Client: The target is a peptidase inhibitor family I36 protein from Streptomyces.

Target sequence: MGALSAGAGVAPPQAVAGPRLGDCAAGELCLWPDARFRGERREYALREVSIGSCKRLPGHAGAESFANRTGRPVTVYESAECAETREFHTHPSGSWTPEGAYRVRAFKVWER

Starting nanobody, numbered sequentially along the chain: DVQLVESGGGLVQAGGSLRLSCAASGFTKNIEYSYWGRQAPGKGREWVSGISWISGRTAYASSVKGRFTISRDNAKNTLYLQMNNLKPEDTALYYCARLSFTGRYALVYWGQGTQVTVSS

Predicted starting complex, target first:
Amino acid sequence: MGALSAGAGVAPPQAVAGPRLGDCAAGELCLWPDARFRGERREYALREVSIGSCKRLPGHAGAESFANRTGRPVTVYESAECAETREFHTHPSGSWTPEGAYRVRAFKVWER
Amino acid sequence: DVQLVESGGGLVQAGGSLRLSCAASGFTKNIEYSYWGRQAPGKGREWVSGISWISGRTAYASSVKGRFTISRDNAKNTLYLQMNNLKPEDTALYYCARLSFTGRYALVYWGQGTQVTVSS
């Protein structure tokens, strides 16, 4: 269970028990800003993203952990523009990465 | 050629303990991450615990934190899961997995699993 940040200076986050690994639903890509599935989870359902298109994560925090349950391969990128001049790797569906090797700023979902 | 073989499962009463092992052979690629997953009948796979091969850092699903401990023995190329204070809901087929990078792809290799059954 993660503690709520008392010093954030914004409205308290909604009551969300610790890491939500088990809450990443079938058909989703889930990303967390901190390692070990911590922080505010972002989820993208497969039908909400265009295949092969670069999807930039909002803000500049990126993601340090993620789970691919989309049913499709997902490439995660260190570049916010999905540039292949920085780090990137393609992860199969059914994979969980609690400590990414680099900060993920964007991703693409592939048909196969 | 690449094999992961789990052992150590069995029948145990609630509150009991088991230690699972996962012996790996045939690997010729760098391992980035290793983990245990489980699958109860009629349910999807659930990630249980993982360990980074390089850093040794561990992580646990909230349902097992404080009760399960993942560890490894690099010399024996073996991954372990110590399971204490077992509960009936821990009943599942437990399997180990390894994530490695080959070029720009993460590859996940799975074992066949070892059954853990916890009676109340």

Consultant: All structures and binding effects here are computed predictions that have not been tested by experiment.

Client: What happens when the nanobody takes R57K, R104Y and A106H?

Consultant: The set is predicted to destabilize the complex greatly. Originally, binder R57 and R104 form salt bridges with target E99 and E87, respectively, while R104 and A106 hydrogen-bond backbone to backbone with target T90. The variant has no reliable pose. Histidine may crowd that backbone pairing, but its effect isn't isolated. The start remains the working design.

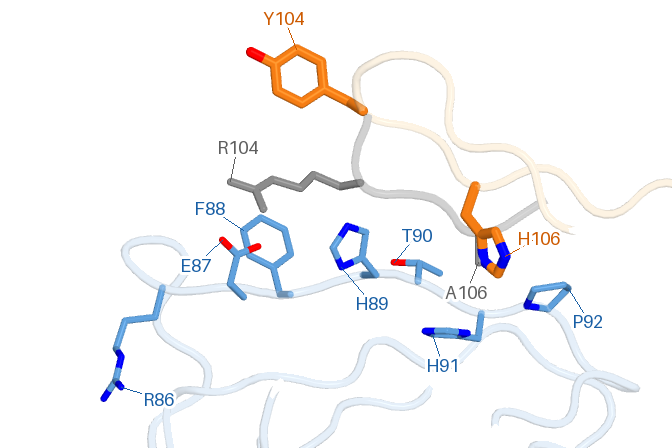
A106H and R104Y are overlaid on the earlier pose near target E87, T90 and H91, with old side chains gray, new ones orange and target residues blue. Each close-up shows one of several predicted models, with close polar atoms joined by dashes; a bond that most other predictions lack is treated as absent in the text.

Client: How about R104L, A106H and V108I, all in CDR3?

Consultant: They come out far behind in the prediction. Leucine cannot reproduce the salt bridge to target E87, and the other mutations enlarge side chains resting on target H91 and P92. The new contacts are uncertain. A106H is again a suspect, though again position 104 changes with it.

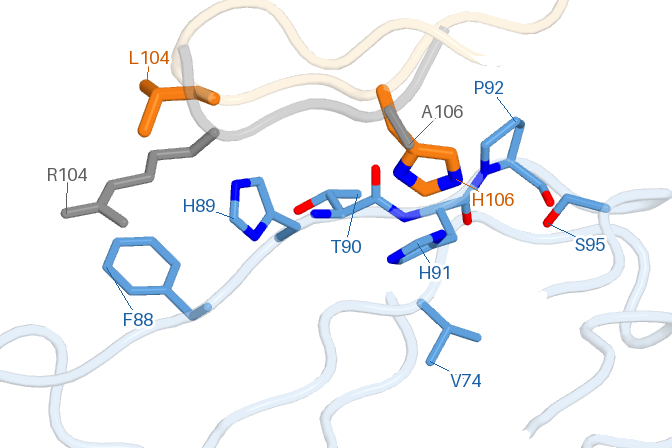
A106H and R104L are overlaid on the earlier pose beside target F88, T90 and H91.

Client: What does A59V do alone?

Consultant: The predicted effect is neutral. In CDR2, alanine rests against target R36, and valine also reaches target F37 as the pose shifts. The added contact brings no clear benefit, so alanine stays.

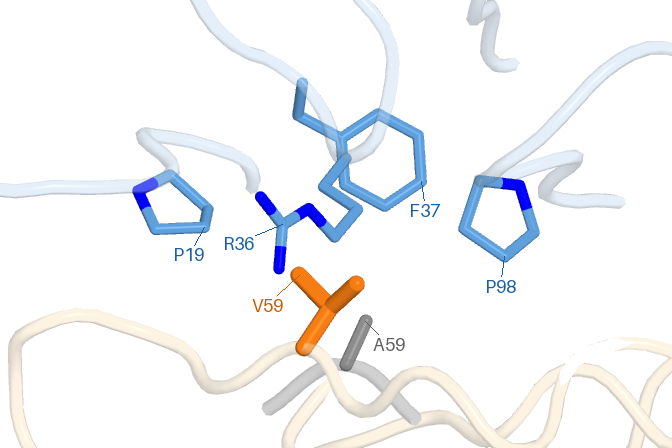
A59V is shown with target R36 and F37.

Client: And Y33R, in CDR1?

Consultant: That variant is less likely to bind, by the model. The tyrosine lies against target P98, and aromatic rings generally pair well with proline. There is no dependable pose with arginine, but a flexible, charged chain is plausibly a poor substitute for that flat surface.

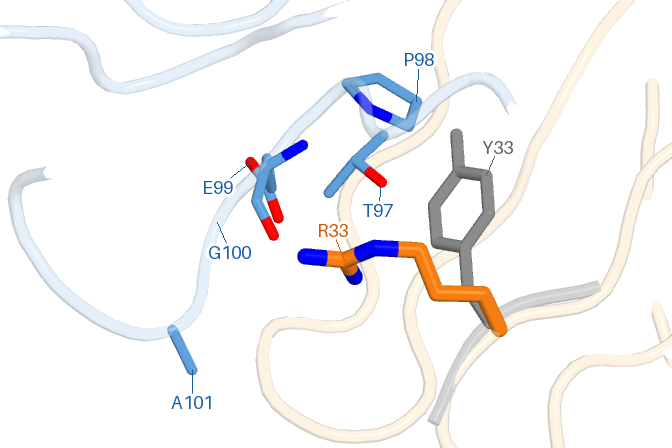
Y33R is placed on the earlier pose near target P98 and E99.

Client: What about S55D, R57G and R104H together?

Consultant: They come out about level in the prediction and aren't kept. Glycine gives up the salt bridge to target E99, and aspartate puts a like charge near it. Histidine loses the bridge to target E87 but still meets F88 and T90, adding a hydrogen bond to the F88 backbone. Binder Y35 also settles against target W96. These gains may offset the lost charge pairs.

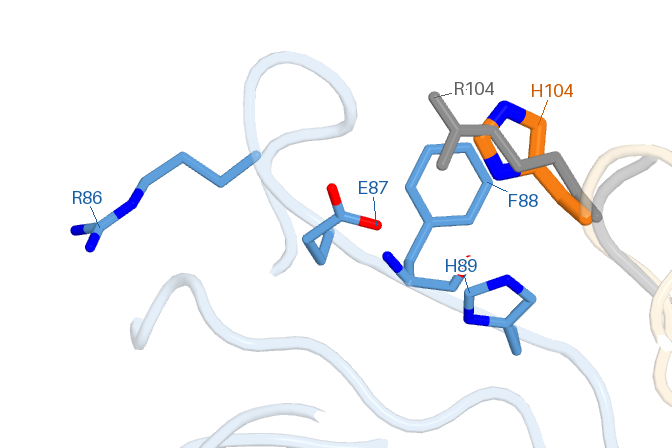
R104H is shown beside target E87 and F88.

Client: How do Y35W, F101Y and R104K fare?

Consultant: Predicted stability is essentially unchanged, so the start is still the working design. Tryptophan presses against target S95, which the tyrosine only grazes, and either ring at binder position 101 meets target H89 and H91. Lysine keeps the contacts with target F88 and T90 without the E87 bridge, again suggesting that this bridge is negotiable.

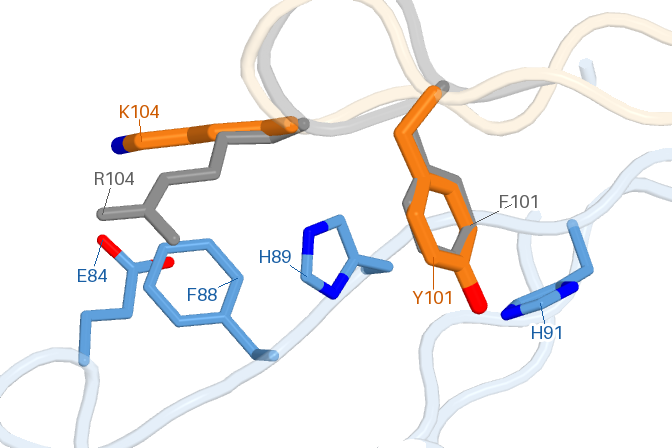
R104K and F101Y appear near target F88, H89 and H91, with the old binder overlaid on the new pose.

Client: What does E32Y do?

Consultant: It is predicted to stabilize the complex. The glutamate in CDR1 has no lasting target contact. With tyrosine, the pose shifts and the residue lies against target E99 and A101, hydrogen-bonding to the backbone of E99, G100 and A101. Engaging this loop probably helps, as may removing a negative charge near E99. This becomes the working design.

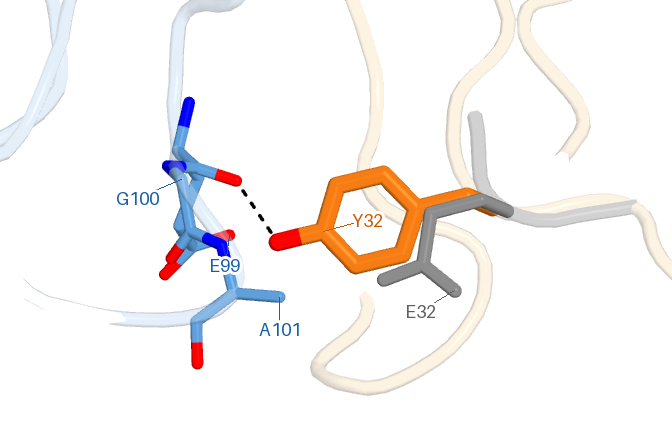
E32Y is shown with target E99, G100 and A101.

Client: Suppose S52K, A106V and V108L are added to that.

Consultant: The predicted effect is positive, and all are carried forward. Lysine rests against target E99, which serine only brushes. Binder V106 preserves the backbone bond to target T90 and touches H89 as well as H91, while L108 keeps target S95 but leaves P92. In the shifted pose, binder W47 gains target R36 and binder L99 gains target T97. Closer packing may explain the gain, though no single mutation can take the credit.

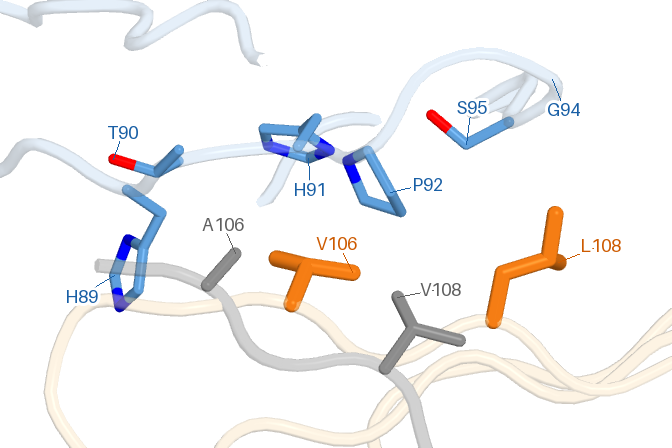
A106V and V108L are shown near target H89, H91, P92 and S95.

Client: Where do Y32L, R104G and Y105N land?

Consultant: Far behind the working design in the prediction. Beforehand, binder Y32 touches target A101, R104 engages target E87, F88 and T90, and Y105 covers T90. The variant cannot be placed reliably. Stripping side-chain surface from CDR1 and CDR3 together, with glycine loosening the backbone, may be too much.

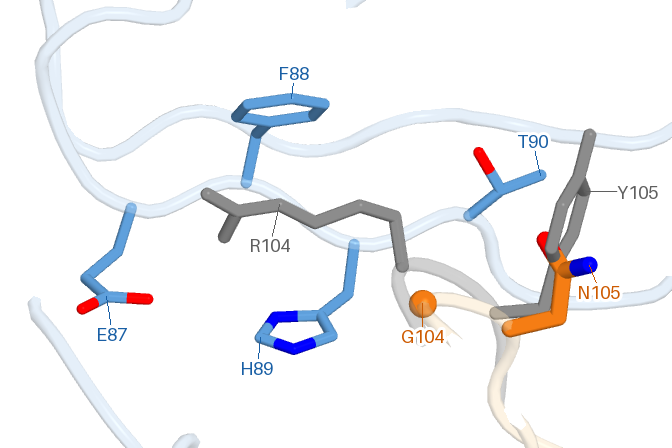
R104G and Y105N are overlaid on the earlier pose by target E87, F88 and T90.

Client: What about a step with Y35V, K52I and L99I?

Consultant: By the model, binding becomes much less likely. The original residues contact target P98, E99 and T97, respectively, and no trustworthy pose emerges afterward. All the replacements branch close to the backbone and may lack the reach, and K52I removes a positive charge beside an acidic residue.

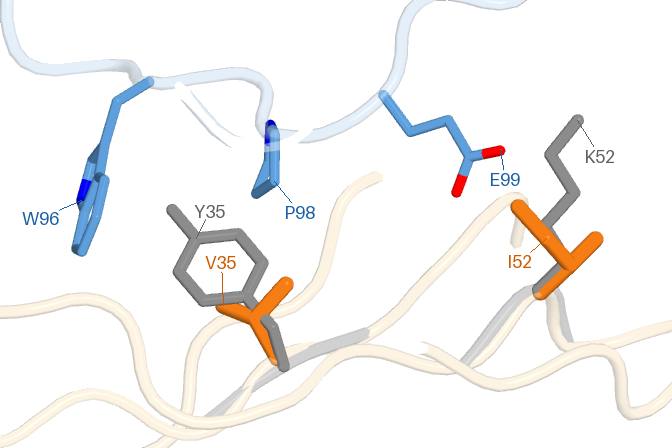
Y35V and K52I are placed on the earlier pose near target W96, P98 and E99.

Client: And S34M, I54S and T102R?

Consultant: This variant comes out ahead in the prediction and becomes the working design. None of these positions holds a steady target contact before or after, so their contacts don't explain the result. The pose is different, which might reflect an indirect effect on the binder's loops.

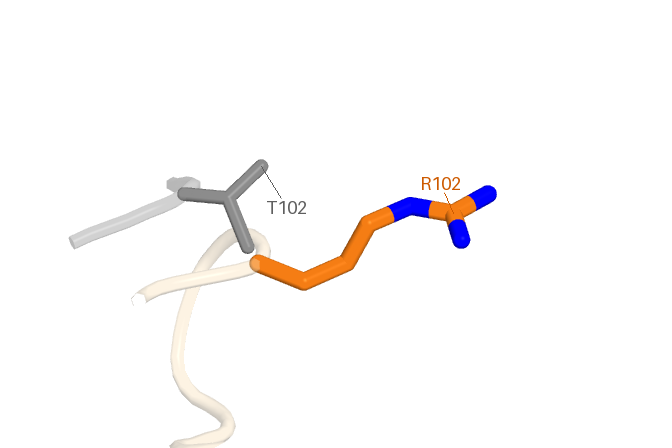
T102R is shown with no target residue close enough to draw.

Client: What follows from K52N, R104S and Y105N?

Consultant: The predicted effect is strongly negative. In the working design, binder K52 now forms a salt bridge with target E99, while R104 and Y105 lie along target E87, F88 and T90. The variant's pose is unresolved, but short, neutral side chains probably replace neither the charges nor the packing.

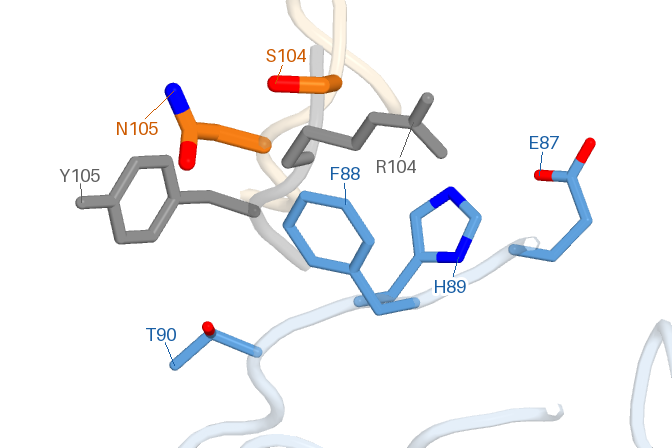
R104S and Y105N are overlaid on the earlier pose beside target E87, F88 and T90.

Client: How does F101N do by itself?

Consultant: It is predicted to destabilize the complex severely. The CDR3 phenylalanine sits against target H89, which asparagine hardly reaches. As the pose shifts, binder Y32 also loses target T97, and binder A59 loses target P98. Since tyrosine preserves the H89 contact in an earlier step, an aromatic ring here seems to help seat the wider interface.

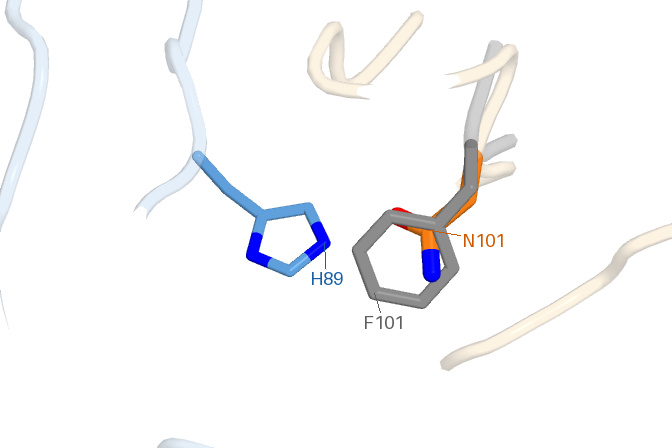
F101N is shown next to target H89.

Client: What about K52H, A59I and Y105N?

Consultant: They come out behind in the prediction. The pose shifts, histidine loses the bridge to target E99, and asparagine only skims target T90 where tyrosine covers it. Isoleucine keeps alanine's contacts with target R36 and P98, so the other mutations are the likelier causes.

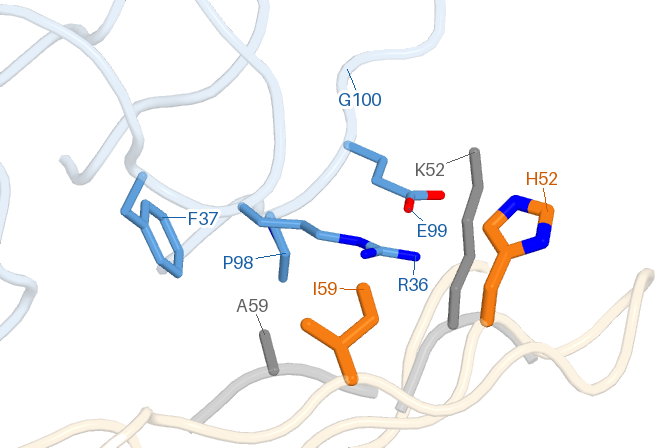
A59I and K52H are shown near target R36, P98 and E99.

Client: And if Y32L, K52N and R104S are combined?

Consultant: The variant is far less likely to bind, by the model, and has no convincing pose. Binder Y32 and K52 normally hold the target loop around E99, while R104 holds the strand at target F88 and T90. Disturbing both patches at once could account for the drop.

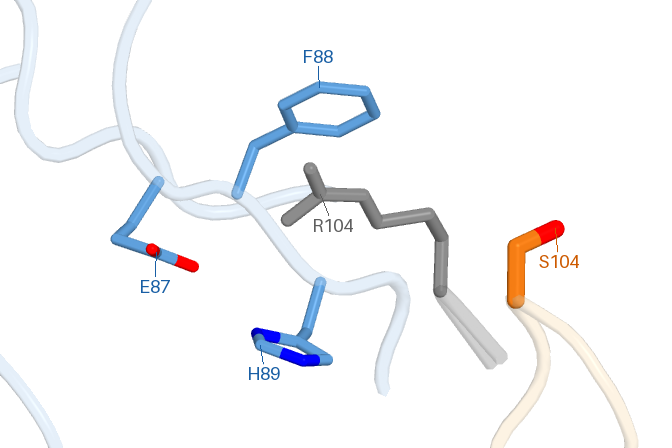
R104S is placed on the earlier pose by target E87 and F88.

Client: What does V106A do on its own?

Consultant: It is predicted to destabilize the complex, so valine stays. Alanine keeps the backbone bond to target T90 and the contact with H91, but no longer reaches P92, and the pose shifts. This step isolates position 106, and suggests that valine's extra methyl groups usefully fill the space beside the target strand.

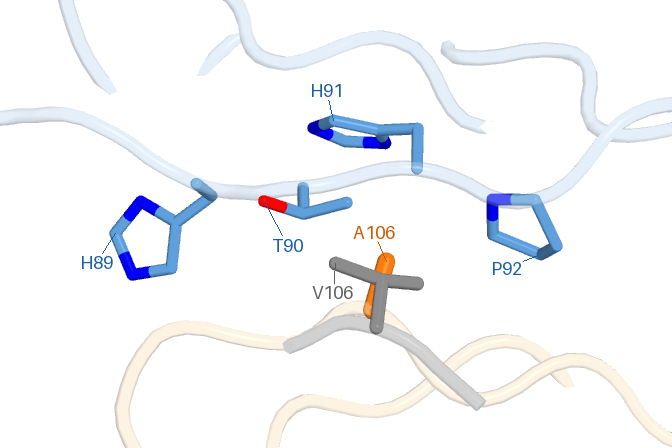
V106A is shown with target T90, H91 and P92.

Client: How do Y32L, S55D and R104S fare together?

Consultant: The predicted effect is strongly negative, with no reliable pose, so keeping binder K52 isn't enough. Binder S55 has no steady contact to lose. That points toward the tyrosine's hold on target T97, E99 and A101, or the arginine's on E87 and F88, although aspartate could also repel target E99.

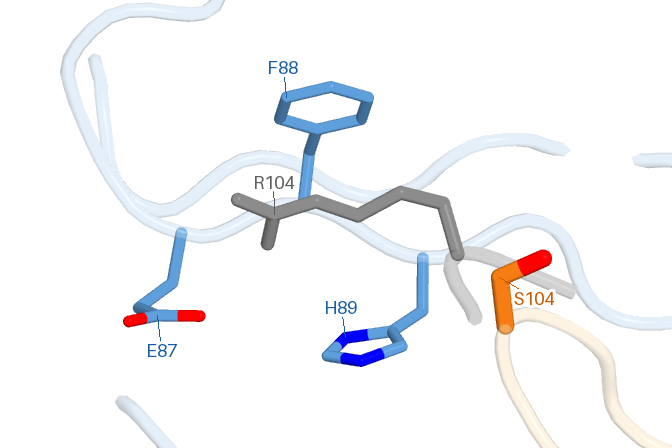
R104S is overlaid on the earlier pose near target E87, F88 and H89.

Client: What about Y33L, S55R and A59G?

Consultant: They come out far behind in the prediction. Leucine touches target T97 and P98 but lacks the tyrosine's hydrogen bond to the E99 backbone. Glycine leaves target P98 and only grazes R36, and binder position 55 has no lasting contact either way. The shifted pose brings binder R45, W47 and L108 against target W96, L21 and S95, respectively, which apparently cannot make up for the losses.

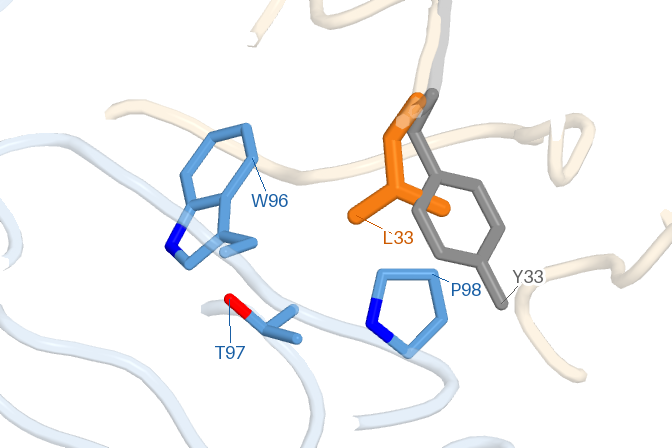
Y33L is shown near target W96, T97 and P98, with the old binder overlaid on the new pose.

Client: Which design ranks highest overall?

Consultant: The working design carrying E32Y, S34M, S52K, I54S, T102R, A106V and V108L. It comes out far ahead of the start in the prediction, with a confidently modeled interface.

Final sequence: DVQLVESGGGLVQAGGSLRLSCAASGFTKNIYYMYWGRQAPGKGREWVSGIKWSSGRTAYASSVKGRFTISRDNAKNTLYLQMNNLKPEDTALYYCARLSFRGRYVLLYWGQGTQVTVSS

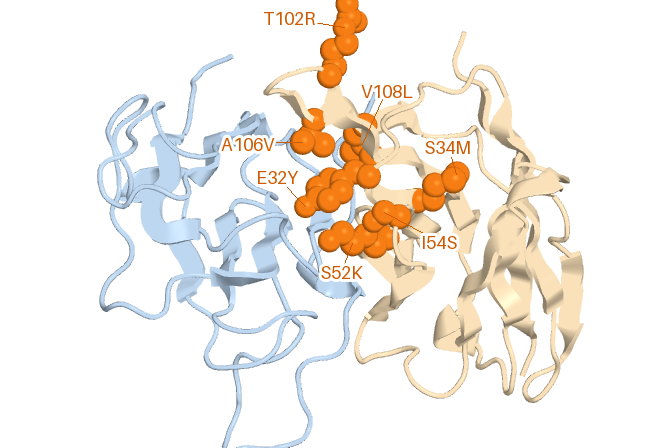
The whole final complex is shown with the target pale blue, the binder pale orange and side chains that differ from the start as orange spheres.

Client: So what does this target want from a binder?

Consultant: The predictions favor holding two patches together. Along the target strand from F88 to H91, binder positions 104 and 106 pair their backbones with T90. Around that pairing, the model prefers an aromatic ring at 101 against target H89, tyrosine at 105 over T90, and valine rather than alanine at 106. Arginine suits 104, though lysine and histidine appear tolerable in the combinations tried.

At the target stretch from W96 to A101, the predictions favor tyrosines at binder 32 and 33, which both pack and hydrogen-bond to the target backbone, an aromatic ring at 35, and lysine at 52 facing E99. Binder W47 adds a broad contact with target F37, W96 and P98.

The clearest things to avoid are arginine at binder 33 and asparagine at 101. Histidine at 106, glycine or serine at 104, asparagine at 105 and leucine at 32 also look unfavorable in the predictions, though each appears only alongside other mutations.